Nanobody design against a PepSY domain-containing protein

The binder covers a largely acidic group of strands near the C-terminus of a PepSY domain-containing protein from Alphaproteobacteria, together with a hydrophobic loop near its N-terminus. All structures are modeled, and the effects on binding are estimates that no experiment has tested.

Target sequence: MKKTLLAAIMMLAAVPAFAEPSCNPGAELTPIWQSIKTFEDEGGEVMSFKINGGGCYEIYGKVDGANMEVFFDPNTGEELDRIEA

Starting nanobody: QVQLQESGGGLVQAGGSLRLSCAASGSKSKLSIMGWYRQAPGKQRELLASISIARITNYADSVKDRFTISRDNAKNTVYLQINSLKPEDTAVYYCNSALLRRYGPPLQYWGQGTQVTVSS

Predicted starting complex, target first:
Amino acid sequence: MKKTLLAAIMMLAAVPAFAEPSCNPGAELTPIWQSIKTFEDEGGEVMSFKINGGGCYEIYGKVDGANMEVFFDPNTGEELDRIEA
Amino acid sequence: QVQLQESGGGLVQAGGSLRLSCAASGSKSKLSIMGWYRQAPGKQRELLASISIARITNYADSVKDRFTISRDNAKNTVYLQINSLKPEDTAVYYCNSALLRRYGPPLQYWGQGTQVTVSS
């Protein structure tokens, strides 16, 4: 009798690889505390804030005990992406 | 632990429409990407649409003129509007979501699925 190797082929969801967002800060930037408030309203704890090398607002902080890097468009104040650090 | 709950499936006549919803709970964090898959009997599960936090969308060519994905970041909820339904759209529709990680593979979550049945 042949041994059948049941390979659990995990059909990977089509999840793109992370790429840090690029931002083009304009003449008028949203207030940085808008992005901080948005993150805190979801229960996040801000650990640091910066304008990163890509020109985005970046929060490093905690949500549900996980460290997060969270990226905001400085022109609109809207979140672009996040990644668990 | 993140849990995904689909709703909005059911029986519909060909040419009709449905709006599917999927709410994520069990974590305060938004999910990096959310999406919809379907699986018809005897077929492989296929990606239909995905949407990022910034609402950047991706669609399978087979559905891009009939299906619309959207998300509500405040509610951690993703939607799929499915229009002009055909009998071949009959399948179980699954919500999927992912949190990207700087170190390691994405954390992925699946709903239990909602049945969509299109009668002719």

Residues are numbered sequentially along each chain, without an antibody numbering scheme. Each candidate makes one or more swaps in the binder and is compared with the incumbent, the best design so far.

1. K30N replaces a CDR1 lysine that forms salt bridges with target E42 and E79 and lies against the like-charged R82. Here the swap lowers predicted binding. N30 finds no lasting partner, and binder S29 loses its hydrogen bond to R82. Giving up the salt bridges with nothing comparable in return is the likely cost.

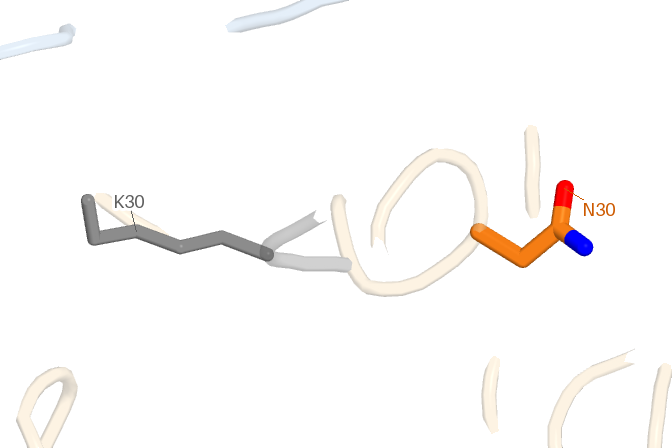
K30N, with the old binder overlaid on the new pose, the old side chain gray and the new one orange; no target residue (otherwise blue) is near enough to draw. In every panel, a dashed line is a polar contact in that particular model; the text follows the consensus of the predictions, so the two can differ.

2. I53L changes a CDR2 isoleucine that lies along the target stretch from E79 to R82. The swap is worth a look, because it impairs modeled binding. Leucine keeps E79 and D81 but loses L80 and R82, so the position of the side chain's branch appears to matter.

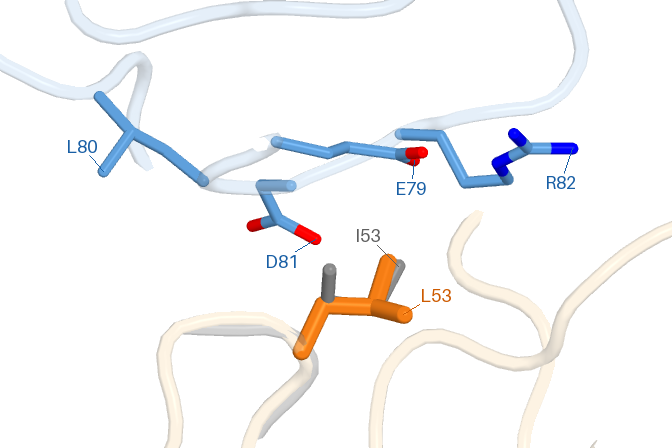
I53L beside target E79, L80, D81 and R82.

3. L100F alters a CDR3 leucine that touches target F18 and I83 and shares a backbone hydrogen bond with E84. Scoring the swap suggests better binding, and it enters the incumbent. The ring keeps those contacts and also reaches V15 and A17, probably filling the hydrophobic space between the target's loop and strand more completely.

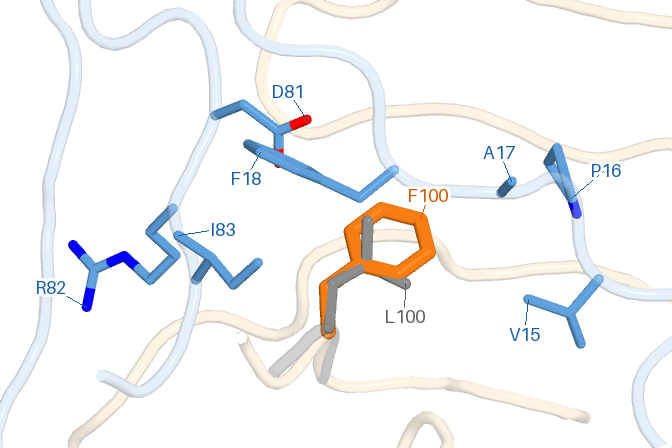
L100F with target V15, A17, F18 and I83.

4. I53V shortens the isoleucine that spans target E79 to R82. Here predicted binding falls. Valine touches only E79, and CDR1 loses its hydrogen bond to R82. Taken with leucine, this suggests that the site needs both the length and the shape of isoleucine.

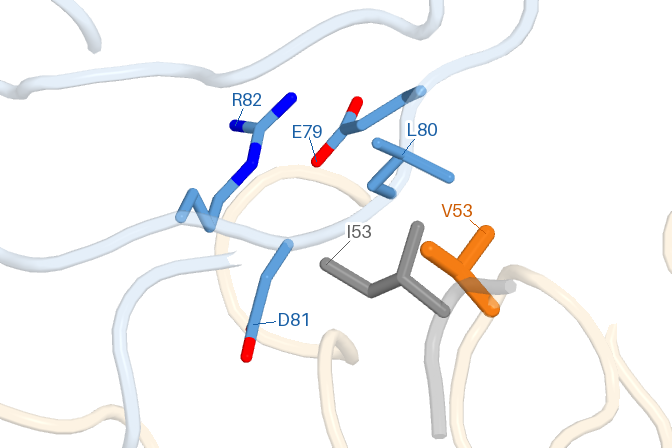
I53V beside target E79, L80, D81 and R82.

5. L107I changes a CDR3 leucine that only grazes target E84. The candidate is of interest because its computed binding is weaker. Isoleucine grazes E84 too, and although binder R102 loses touch with target A85, the contacts offer no clear explanation.

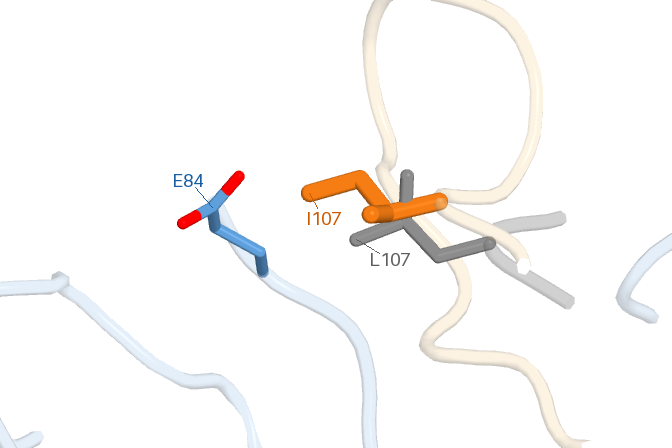
L107I near target E84.

6. K30V+I53H+L107V replaces the lysine paired with target E42 and E79, the isoleucine along E79 to R82, and the leucine near E84. Scoring the combination suggests poorer binding. V30 only brushes R82, H53 keeps just E79, and V107 has no regular partner. The lost salt bridges and packing are plausible causes, but no swap can be singled out.

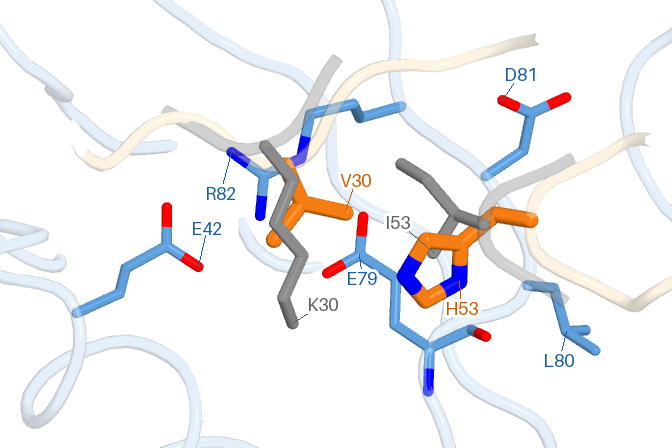
K30V and I53H with target E42 and E79 through R82.

7. R101I replaces a CDR3 arginine that rests against target E84 without a salt bridge. Here modeled binding holds steady, and the incumbent stays. Isoleucine makes the same contact, so the charge seems to add little at this position.

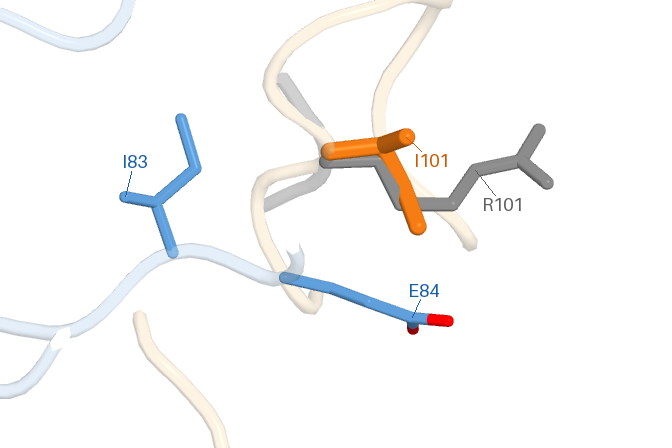
R101I next to target I83 and E84.

8. Q108D changes a CDR3 glutamine that leans on target V15. The swap merits a look because it reduces predicted binding. D108 makes no sustained contact, and a short, charged side chain is probably a poor neighbor for this hydrophobic loop.

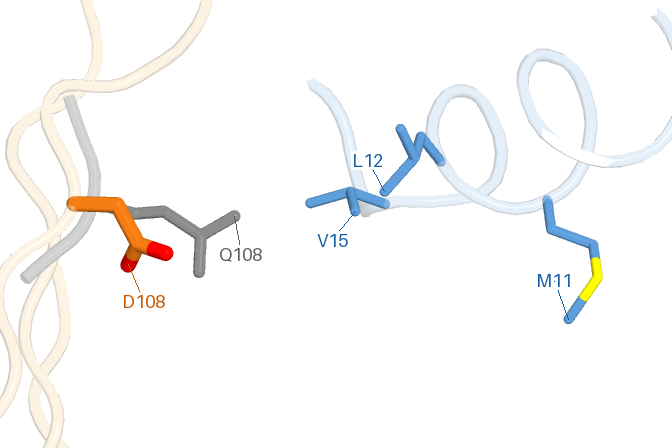
Q108D near target M11, L12 and V15.

9. S32T adds a methyl group to a CDR1 serine that hydrogen-bonds to the backbone of target R82. The estimate points to poorer binding. Threonine touches R82 but loses the bond, and binder S27 and K28 lose theirs to target D64. The extra bulk may push CDR1 out of position.

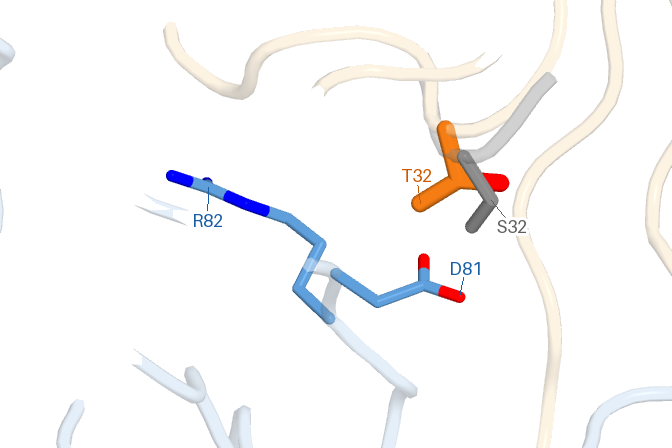
S32T with target D81 and R82.

10. S29N changes a CDR1 serine that touches target V63 and hydrogen-bonds to R82. Here predicted binding rises, and N29 joins F100 in the incumbent. Asparagine preserves both contacts and extends to M68, so it likely adds packing while still supplying a polar partner for R82.

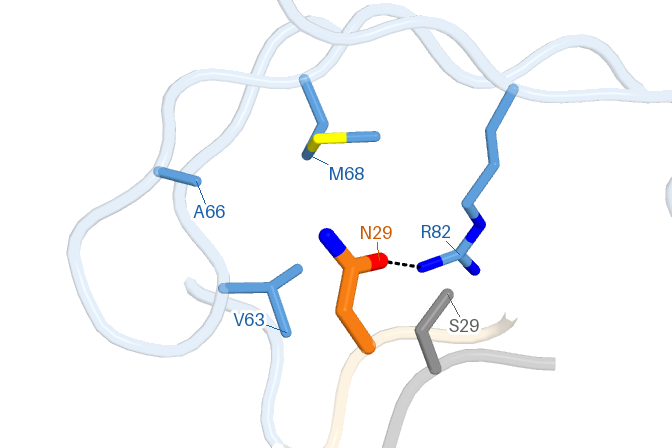
S29N among target V63, A66, M68 and R82.

11. I33L alters a CDR1 isoleucine that, in the incumbent, only skims target V15. The swap is worth noting because it does not move computed binding, and it is not kept. Leucine settles against P16 while binder F100 loses contact with target D81, which may amount to an even trade.

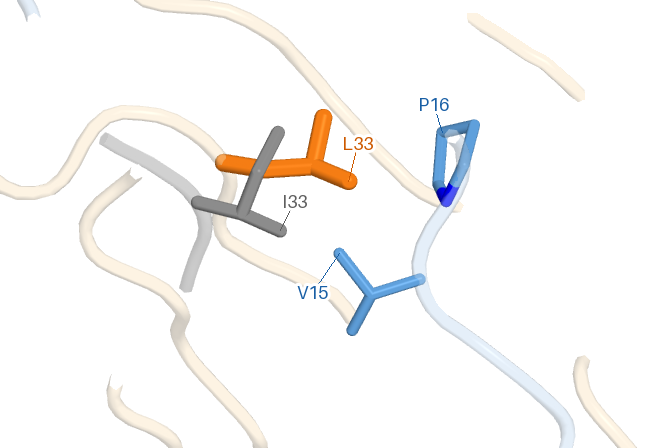
I33L near target V15 and P16.

12. L107F puts a ring in place of the leucine at the fringe of target E84. Scoring it suggests unchanged binding, so leucine stays. Phenylalanine is just as marginal to the interface. Since isoleucine fared worse here, branching near the backbone may matter more than size, though the contacts cannot confirm this.

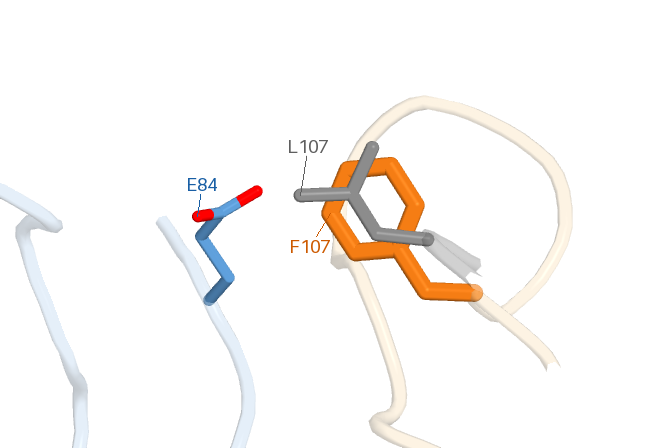
L107F near target E84.

13. R102Y replaces a CDR3 arginine that forms salt bridges with target E20 and E69, touches I83 and A85, and pairs with the E84 backbone. Here modeled binding drops. Tyrosine retains the packing and backbone bond and hydrogen-bonds to E69, but both salt bridges disappear. This acidic spot appears to need the positive charge.

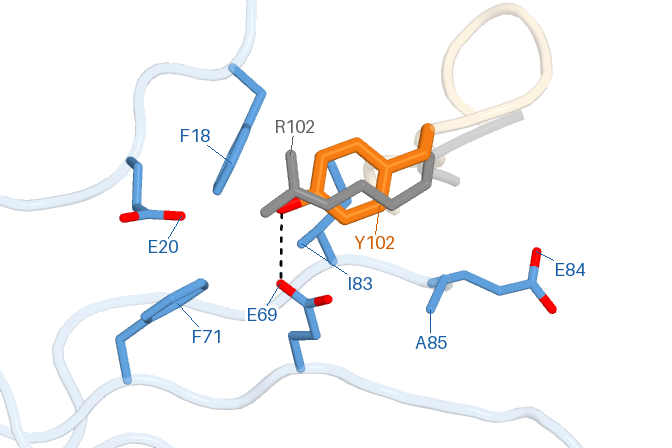
R102Y with target E20, E69, I83, E84 and A85.

14. K30G+A54G+L99R changes the lysine paired with target E42 and E79, a CDR2 alanine against L80, and a CDR3 leucine that brushes M68. The candidate deserves a look because it improves predicted binding, and all three swaps enter the incumbent. G54 forms a backbone hydrogen bond with L80, and R99 a salt bridge with E84. G30 has no stable contact, but binder K28 now pairs with E79, perhaps making up for the lysine in a way not seen with N30 or V30. The credit cannot be divided among the swaps.

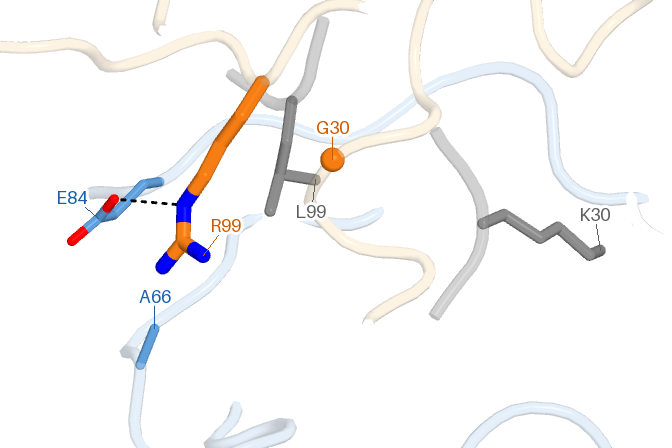
K30G and L99R with target A66 and E84, the old binder overlaid on the new pose.

15. S32N enlarges the serine that now hydrogen-bonds to target D81 as well as the R82 backbone. Scoring the swap suggests weaker binding. Asparagine keeps both bonds, but binder K28 loses its salt bridge to E79 and S27 its packing against D64. As with threonine, a larger residue seems to disturb the rest of CDR1.

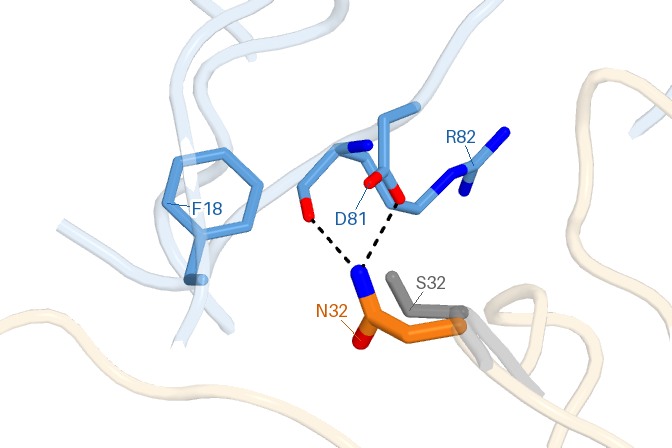
S32N with target F18, D81 and R82.

16. S50A removes the hydroxyl from a CDR2 serine that scarcely reaches target P16. Here predicted binding stays level, and the incumbent is retained. Alanine sits more closely against P16 while binder P106 loses V15, changes that may cancel out.

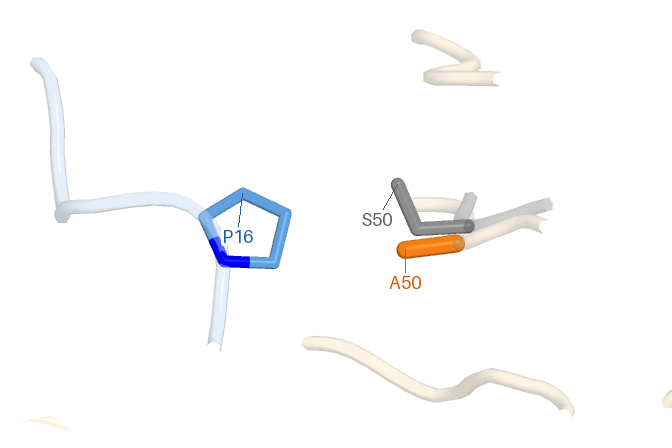
S50A beside target P16.

17. P106F replaces a CDR3 proline that lies against target V15. The swap is instructive because it impairs computed binding. The ring reaches both V15 and P16, but binder S32 loses its bond to the R82 backbone, and framework Y37 and L47 lose packing against the target loop. Added bulk or the loss of proline's rigidity may shift the fit.

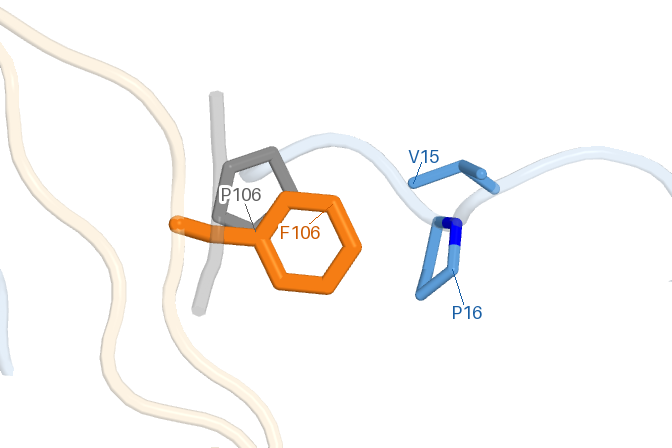
P106F with target V15 and P16.

18. S50N lengthens the serine at the edge of target P16. The estimate suggests unchanged binding, and serine stays. N50 also only grazes P16. Binder Y37, L47 and F100 each lose some packing against the target loop, apparently at little cost.

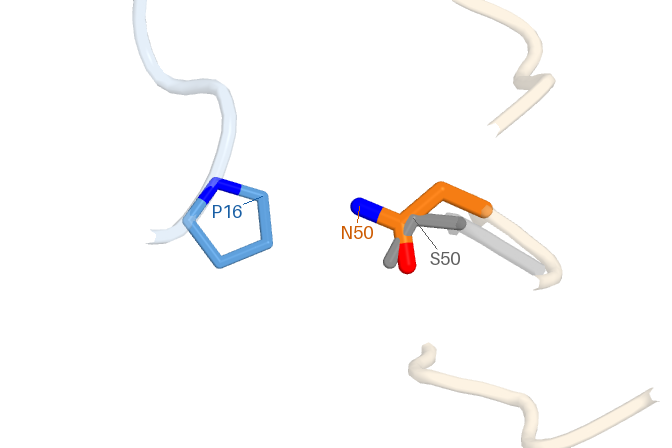
S50N beside target P16.

19. R55K changes a CDR2 arginine that forms a salt bridge with target E78. Here modeled binding is about the same, so the incumbent stands. Lysine makes no persistent contact, which suggests that this bridge contributes little.

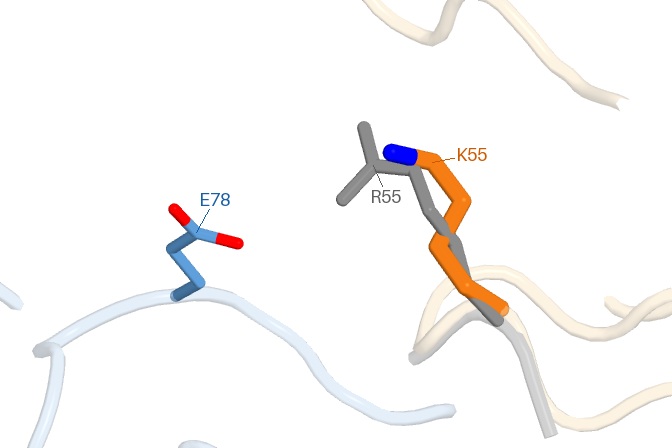
R55K near target E78.

The best design overall is S29N+K30G+A54G+L99R+L100F. It is predicted to bind far better than the starting nanobody, and its interface is modeled with confidence.

Final nanobody: QVQLQESGGGLVQAGGSLRLSCAASGSKNGLSIMGWYRQAPGKQRELLASISIGRITNYADSVKDRFTISRDNAKNTVYLQINSLKPEDTAVYYCNSARFRRYGPPLQYWGQGTQVTVSS

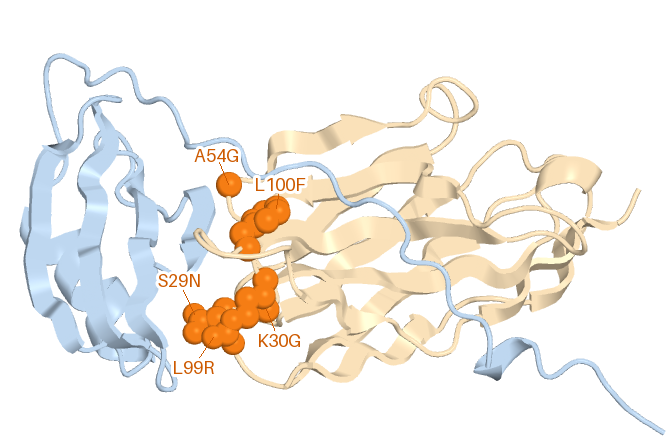
The final complex, with the target pale blue, the binder pale orange and the side chains that differ from the start as orange spheres.

The predictions favor a binder that follows the target's E79 to E84 stretch while covering its hydrophobic loop. In CDR3, that means an aromatic ring at 100 against target F18 and I83, arginine at 102 for E20 and E69, and proline at 106 and glutamine at 108 beside V15. In CDR1, it means asparagine at 29 for target V63, M68 and R82, and a small serine at 32. In CDR2, isoleucine suits position 53 best among the residues tried. Glycines at 30 and 54 and arginine at 99 are supported only as a set, which adds a backbone bond to target L80 and a salt bridge to E84.

Binder positions 33, 50, 55 and 101 tolerate the swaps tried without a predicted gain. The models argue against enlarging 32 or 106, reshaping 53, removing the charge at 102, and placing isoleucine at 107 or aspartate at 108. They also disfavor dropping the lysine at 30 unless something, such as another lysine reaching target E79, makes up for it.